Interviewer: The target is NrdH-redoxin from Bacillales: MKPSVKIYTISTCSDCHQAKRYFKEHQIDFIEYNCEDNPEYAEEVLRLTGMQTVPTIVIDDQVFVGFADNFKEITALLG

The starting nanobody, numbered sequentially rather than by an antibody scheme, is: QVQLQESGGGLVQPGGSLRLSCAASGLISSTDTIGWFRQAPGKEREFVAMISWRTGRTDYADSVKGRFTISRDNGKNTVYLQMDSLKPEDTAVYYCAAVKFLHSNSRSDSYWDSWGQGTQVTVSS

Structure prediction before any mutation:
């Protein structure tokens, strides 16, 4: 089964862009929640992580703060 | 826009304590994290500690863990830095800063949006 992938972003976040580029290049379906579009998205990041940090990536029931720092674990889950 | 004002700096002996305050005013809703940075003479400004305004979650630089405590009082829109067991190497100008979104793994001062004027802390025998 394909994992559920959600990413919380802002437009100026370079690590966010790196994550989305990886997902697209590896044909990983994902849902982007740009926190600039709806304040409820930023509220969810706070609930999930305790801080308003981007990117926040949710794969099924696992929450990752940052893409580059979690690259090995994220790609192992998606691979 | 949020405006930040530091207070509580001063001269203290090694092993002593100080409590810094960072009072926030203006558009406080434009920020979610308050932090402290410091700059010693001739050195780059470095991260000290931060706290989420909304959740109270904290993070600290390794050099101050166990000696400094950051806290908040949302009723007064104020963040505090309790500095215990002070050492001469803690001598610096301490700055309060604010940001809405933290970029992951960044403790760089270049990501922070608003800054106070600074308050001097001097630890000397």
């Amino acid at each position: 089964m394909k994992p559920s992938v959600k990413i919380y972003t802002i437009s100026t976040c370079s690590d966010c862009h790196q994550a989305k580029r990886y997902f697209k290049e590896h044909q990983i379906d994902f849902i982007e929640y740009n926190c600039e579009d709806n304040p409820e998205y930023a509220e969810e990041v706070l609930r999930l992580t305790g801080m308003q940090t981007v990117p926040t990536i949710v794969i099924d029931d696992q929450v990752f703060v940052g893409f580059a720092d979690n690259f090995k674990e994220i790609t192992a889950l998606l691979g | 826009q949020v405006q930040l004002q530091e207070s509580g700096g001063g001269l203290v002996q090694p092993g002593g304590s100080l409590r810094l305050s960072c009072a926030a005013s203006g558009l406080i809703s434009s920020t979610d994290t308050i932090g402290w940075f410091r700059q010693a003479p001739g050195k780059e400004r470095e991260f000290v500690a931060m706290i989420s305004w909304r959740t109270g979650r904290t993070d600290y630089a390794d050099s101050v863990k166990g000696r400094f405590t950051i806290s908040r009082d949302n009723g007064k829109n104020t963040v505090y830095l309790q500095m215990d067991s002070l050492k001469p190497e803690d001598t610096a100008v301490y700055y309060c800063a604010a940001v809405k979104f933290l970029h992951s793994n960044s403790r760089s001062d270049s990501y922070w949006d608003s800054w106070g004027q600074g308050t001097q802390v001097t630890v000397s025998s």

Every structure and outcome here is a computed prediction, with no lab measurement behind it.

The first edit is S104N, in the binder's CDR3. The serine hydrogen-bonds to target D15 and pairs backbone to backbone with target V54. Would you expect the edit to loosen the hold?

Designer: No, the predicted hold tightens, and this becomes the working design. Asparagine keeps the backbone pairing and rests against D15 instead of hydrogen-bonding to it. Binder L102 also gains a backbone hydrogen bond to target T53, so a slightly larger polar residue may seat the loop better.

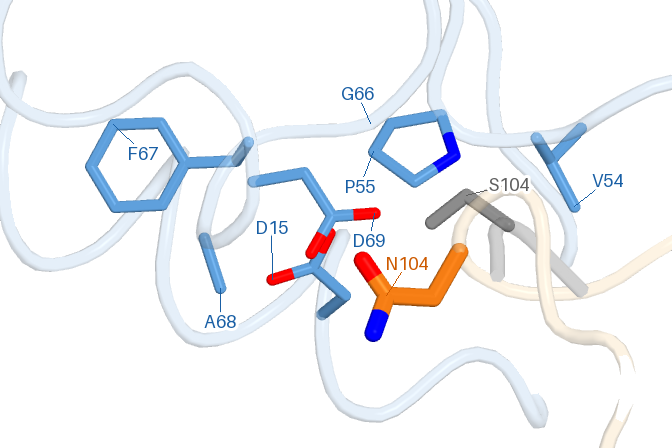
S104N near target D15, V54 and D69, with the old side chain in gray, the new one in orange and target residues in blue. Here and below, any dashes link polar atoms that lie close in one sampled model; the text counts only contacts that most of the models share.

Interviewer: In CDR1, binder D32 lies against target Q52, while S110 in CDR3 has no lasting contact. What does D32Y/S110E do to binding?

Designer: Nothing notable in the prediction, so the working design stays. Neither new residue holds a contact. Binder T31 picks up target L46 and Q52, while binder R54 lets go of L46, and those changes may roughly cancel.

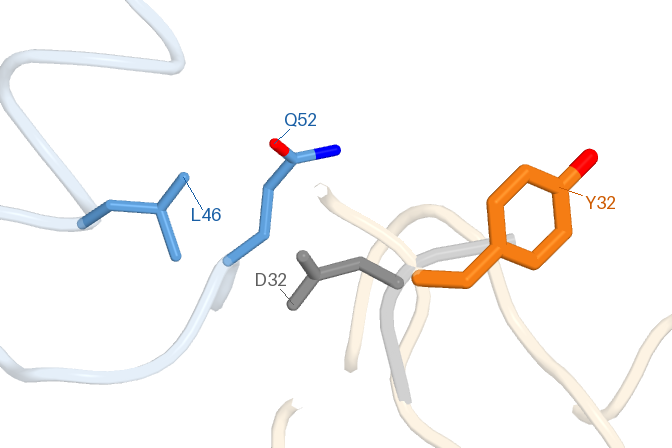
D32Y with target L46 and Q52.

Interviewer: D32T/T55S changes that same aspartate and a CDR2 threonine, which sits against target G50 and hydrogen-bonds to its backbone. True or false: this mutant would favor binding.

Designer: False. Predicted binding is far weaker, with no reliable placement on the target. Serine keeps the hydroxyl but lacks a methyl group, while threonine at 32 removes a charge and adds branching near the backbone. Either could be responsible.

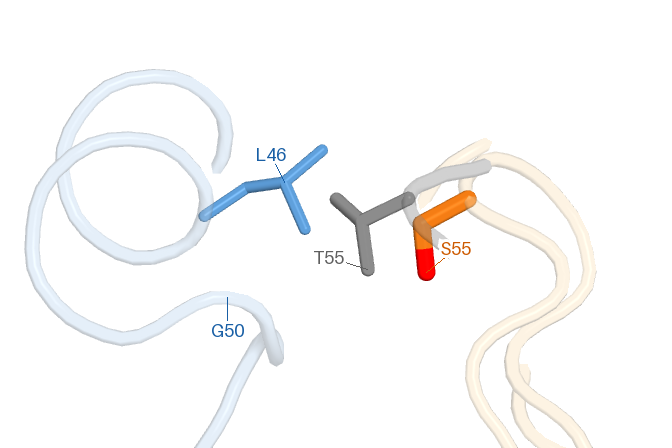
T55S with target L46 and G50.

Interviewer: Binder R54 in CDR2 forms a salt bridge with target E43, leans on target L46 and hydrogen-bonds to target Q52, which binder D32 also touches. My colleague thinks D32T/R54K binds more poorly than the working design. Does it?

Designer: Yes, much more poorly by prediction, and its position is uncertain. Lysine keeps the charge but lacks arginine's flat, branched tip for bonding to several partners. Still, D32T is present again, so I can't single out the lysine.

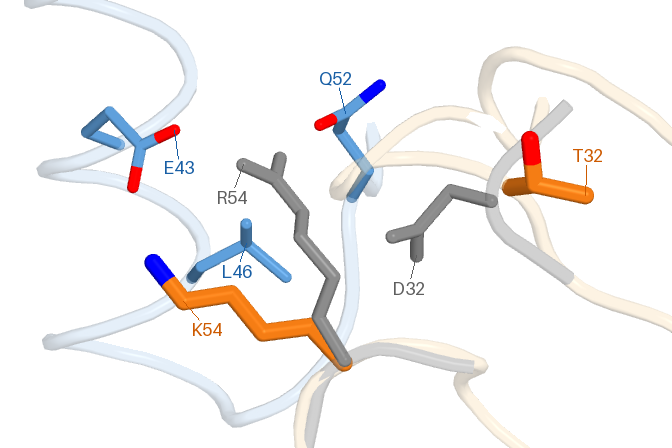
R54K and D32T laid onto the working design's pose, with target E43, L46 and Q52.

Interviewer: Binder F101 in CDR3 nestles among target I10, C35, A42, Q52 and V54. Would you expect F101T to loosen the hold?

Designer: Yes, the predicted hold loosens drastically, and no convincing complex forms. The ring fills a mostly hydrophobic pocket, which small, polar threonine probably leaves largely empty. As a lone edit, it marks F101 as a likely anchor.

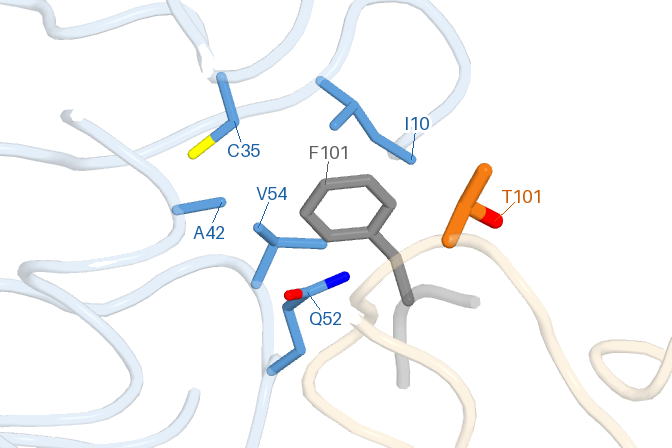
F101T laid onto the working design's pose, with target I10, C35, A42, Q52 and V54.

Interviewer: Back to binder T55 and its hydrogen bond to the backbone of target G50. What does T55V do?

Designer: It weakens predicted binding. Valine touches target L46 instead of G50. Binder R54 adds packing against target E43, but binder L102 loses its bond to target T53. Valine has nearly threonine's shape without the hydroxyl, so that group probably matters here.

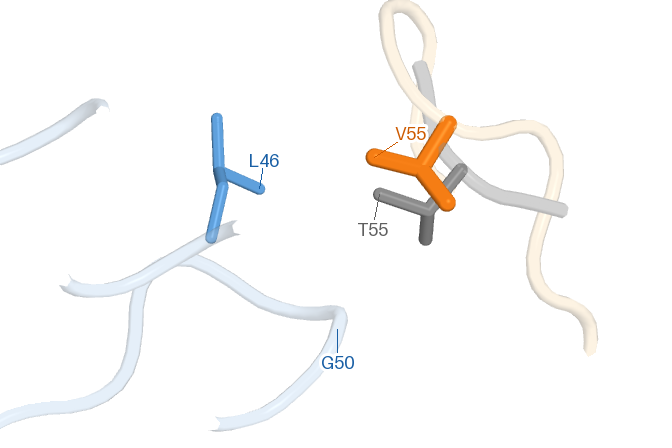
T55V with target L46 and G50.

Interviewer: Binder H103 touches target I10 and C13, and binder N104 lies against target D15 while pairing with the V54 backbone. True or false: H103F/N104R would favor binding.

Designer: False, it is predicted to disfavor binding. Phenylalanine keeps histidine's contacts and adds V54, and arginine reaches target A68 and forms a salt bridge with target D69. But position 104 gives up D15 and the backbone pairing, and binder L102 loses its bond to target T53. The new contacts seem not to repay those losses, though I can't separate the edits.

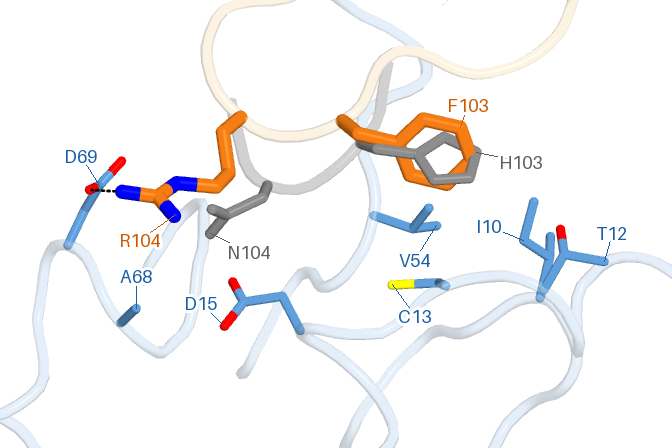
H103F and N104R with target I10, C13, D15, V54, A68 and D69.

Interviewer: Binder L102 rests on target M51 and T53, and its backbone bonds to target Q52, T53 and V54. Binder D32 touches Q52 too. Is my colleague right that D32T/L102P binds more poorly?

Designer: Yes, predicted binding falls sharply, leaving no trustworthy pose. Proline has no backbone NH to donate and restricts the chain, which would suit this pairing badly. D32T again prevents a clean attribution.

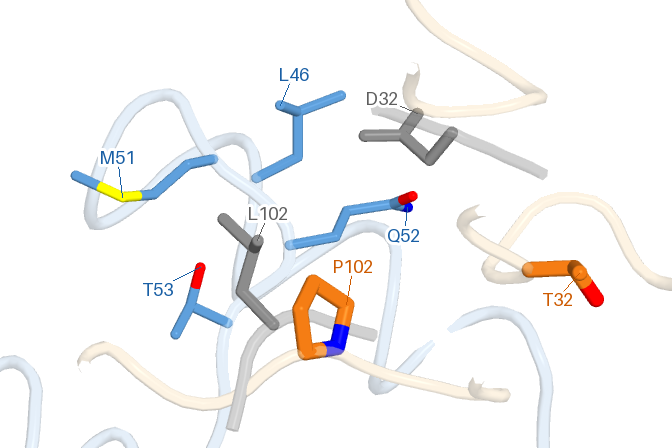
L102P and D32T with target L46, M51, Q52 and T53.

Interviewer: Binder K100 in CDR3 hydrogen-bonds to target Q52 through its backbone. Would you expect K100R to loosen the hold?

Designer: No, the predicted hold is about the same, and the working design keeps lysine. Arginine makes the same backbone bond, so one long, positive side chain apparently serves as well as the other.

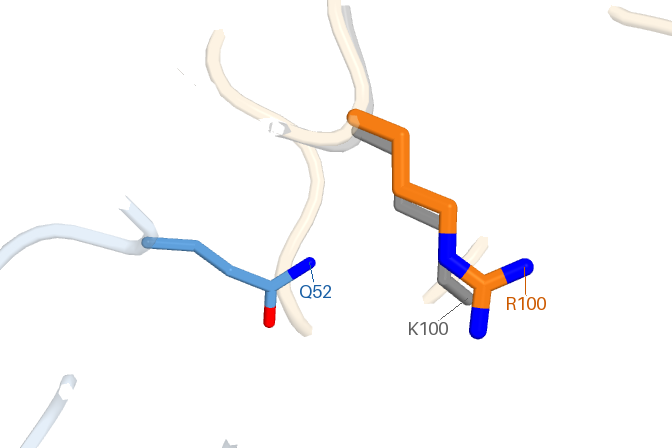
K100R with target Q52.

Interviewer: What does K100L/H103G do, changing that lysine along with the histidine that touches target I10 and C13?

Designer: It greatly weakens predicted binding, and the binder finds no dependable position. Glycine removes the ring and makes the loop more flexible, while leucine removes a charge. Either might unsettle the stretch carrying binder F101 and L102.

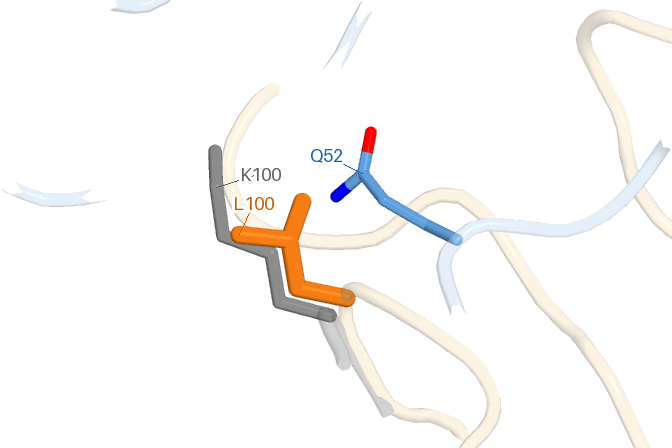
K100L laid onto the working design's pose, with target Q52.

Interviewer: Binder R57 in CDR2 hydrogen-bonds to the backbone of target T49 and lies across target G50 and M51. True or false: R57Y would favor binding.

Designer: False, predicted binding weakens. Tyrosine keeps only M51, and a new hydrogen bond from binder N104 to target D15 doesn't compensate. A rigid ring probably can't follow this surface and reach the backbone as flexible arginine does.

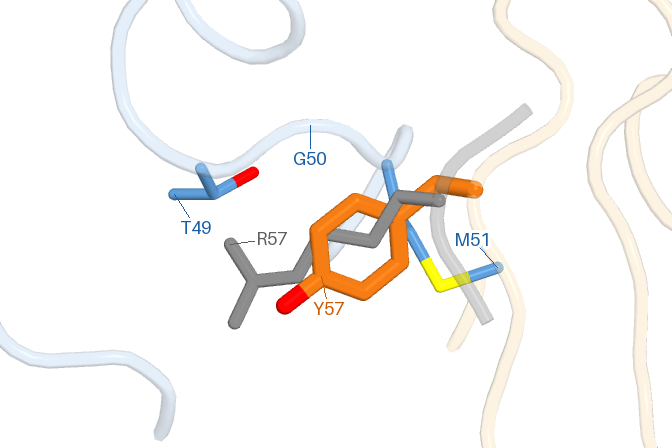
R57Y with target T49, G50 and M51.

Interviewer: T58I/L102R changes a CDR2 threonine that only grazes target M51, and the leucine resting on target M51 and T53. My colleague expects poorer binding. Do you?

Designer: Yes, far poorer in the prediction, with no credible docking. I suspect the long, charged arginine suits leucine's seat badly, but T58I may contribute.

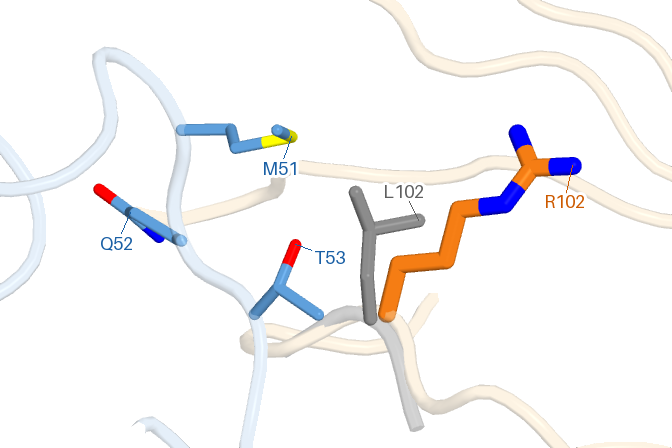
L102R with target M51, Q52 and T53.

Interviewer: Binder S106 in CDR3 has no lasting contact with the target. Would you expect S106G to loosen the hold?

Designer: No, the predicted hold tightens, and the edit joins S104N in the working design. Glycine makes no steady contact either, so the contacts don't explain the gain. It may let the loop turn more comfortably.

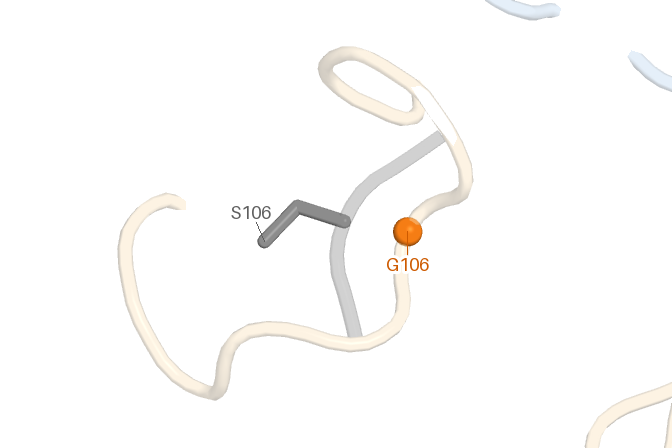
S106G, with no target residue close enough to be drawn.

Interviewer: Now L102F alone, at the leucine that lies on target M51 and T53 and pairs with the neighboring backbone. What does it do to binding?

Designer: It weakens predicted binding severely, and the pose becomes unreliable. Phenylalanine is hydrophobic and can make the same backbone bonds, so shape is the likely problem. A snug site suited to leucine would also fit the results with proline and arginine.

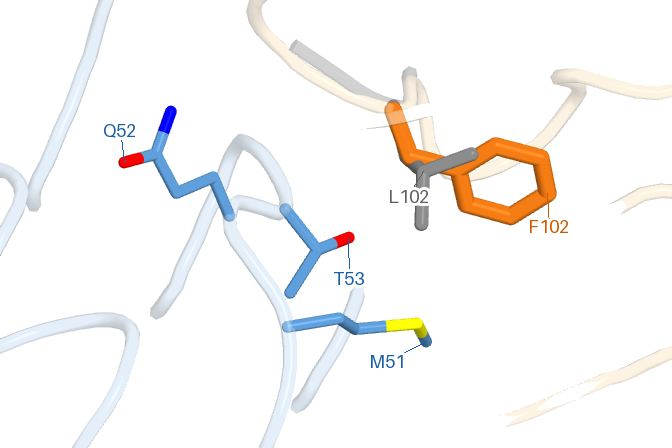
L102F with target M51, Q52 and T53.

Interviewer: Binder S52 in CDR2 just brushes target L46, G50 and M51. True or false: S52E would favor binding.

Designer: False, it is predicted to disfavor binding. Glutamate presses against L46 and M51, and binder T31 gains target Q52. However, binder D32 loses Q52, binder R54 loses L46, and binder L102 loses its bond to target T53. A larger, charged residue on this nonpolar patch probably displaces its neighbors.

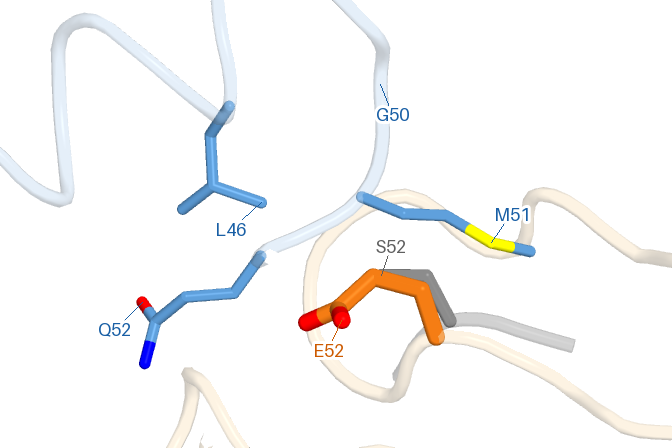
S52E with target L46, G50, M51 and Q52.

Interviewer: Binder D32 touches target Q52, and binder Y111 in CDR3 hydrogen-bonds to target S14. My colleague thinks D32S/Y111F binds more poorly. Is that so?

Designer: No, it is predicted to bind more strongly, and both edits enter the working design. Serine still touches Q52, phenylalanine has no steady contact, and binder L102 loses its bond to target T53, so that bond is evidently dispensable. The contacts don't account for the gain, and neither edit can take the credit alone.

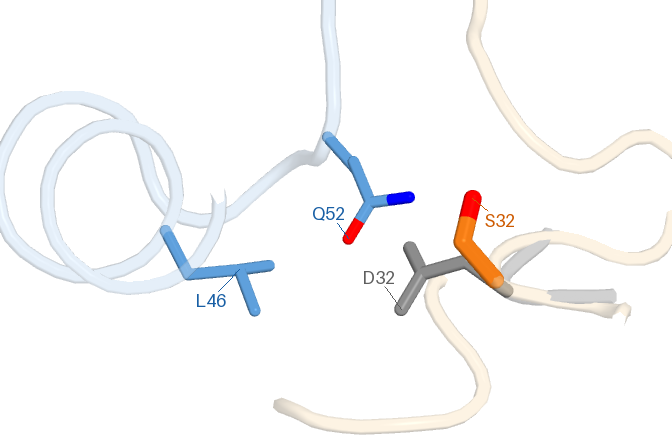
D32S with target L46 and Q52.

Interviewer: Binder N105 in CDR3 is at the edge of contact with target D69. Would you expect N105Y to loosen the hold?

Designer: Yes, the predicted hold loosens. Yet tyrosine rests on target V65, its backbone bonds to target T53, and binder L102 regains its own bond to T53. The added contacts leave the decline unexplained, although fitting the ring might strain the loop.

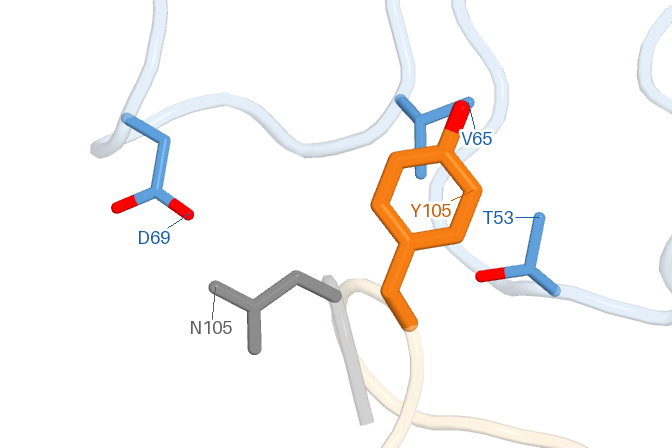
N105Y with target T53, V65 and D69.

Interviewer: Binder S32 touches target Q52. Binder N104 lies against target D15, and its backbone bonds to target T53 and V54. What does S32L/N104K do?

Designer: It weakens predicted binding greatly. Leucine loses Q52, though binder T31 picks up that residue and target L46. Lysine only skims target V54 and D69, without the backbone bonds. This echoes the mutant with arginine at 104, suggesting that long, positive residues disturb the pairing, but both came with another edit.

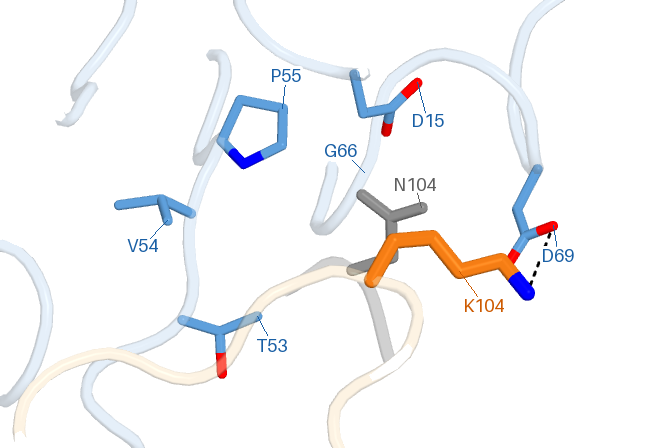
N104K with target D15, T53, V54 and D69.

Interviewer: Which design comes out best overall?

Designer: The one carrying D32S/S104N/S106G/Y111F, with a confidently modelled interface and far better predicted binding than the start. Its sequence is: QVQLQESGGGLVQPGGSLRLSCAASGLISSTSTIGWFRQAPGKEREFVAMISWRTGRTDYADSVKGRFTISRDNGKNTVYLQMDSLKPEDTAVYYCAAVKFLHNNGRSDSFWDSWGQGTQVTVSS

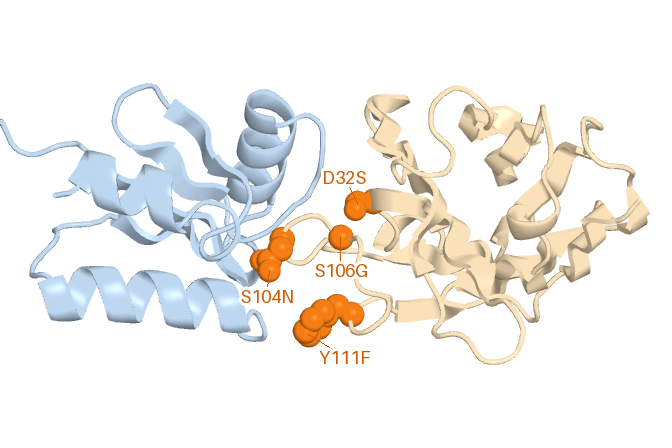
The whole final complex, with the target in pale blue, the binder in pale orange and side chains that differ from the start as orange spheres.

Interviewer: So what does this target want from a binder?

Designer: The predictions favor a CDR3 that pairs with the backbone of target Q52 to V54. Binder F101 supplies a large hydrophobic ring for the pocket around target I10, C35, A42 and V54, and binder L102 fits against target M51 and T53. The binder does well with asparagine at 104, glycine at 106, and lysine or arginine at 100.

In CDR2, they favor a small residue at 52, threonine's hydroxyl at 55 for target G50, and arginine at 57 for the target T49 backbone. Binder R54 facing target E43, H103 against target C13, and the S32 and F111 pair are worth keeping, though none is tested alone.

They argue against shrinking binder F101, replacing L102, or putting tyrosine at 57 or 105. Threonine at 32 and long, positive residues at 104 are suspect, on the evidence of paired edits only. Extra contacts are not in themselves a predicted gain, especially when they cost the backbone pairing with target V54.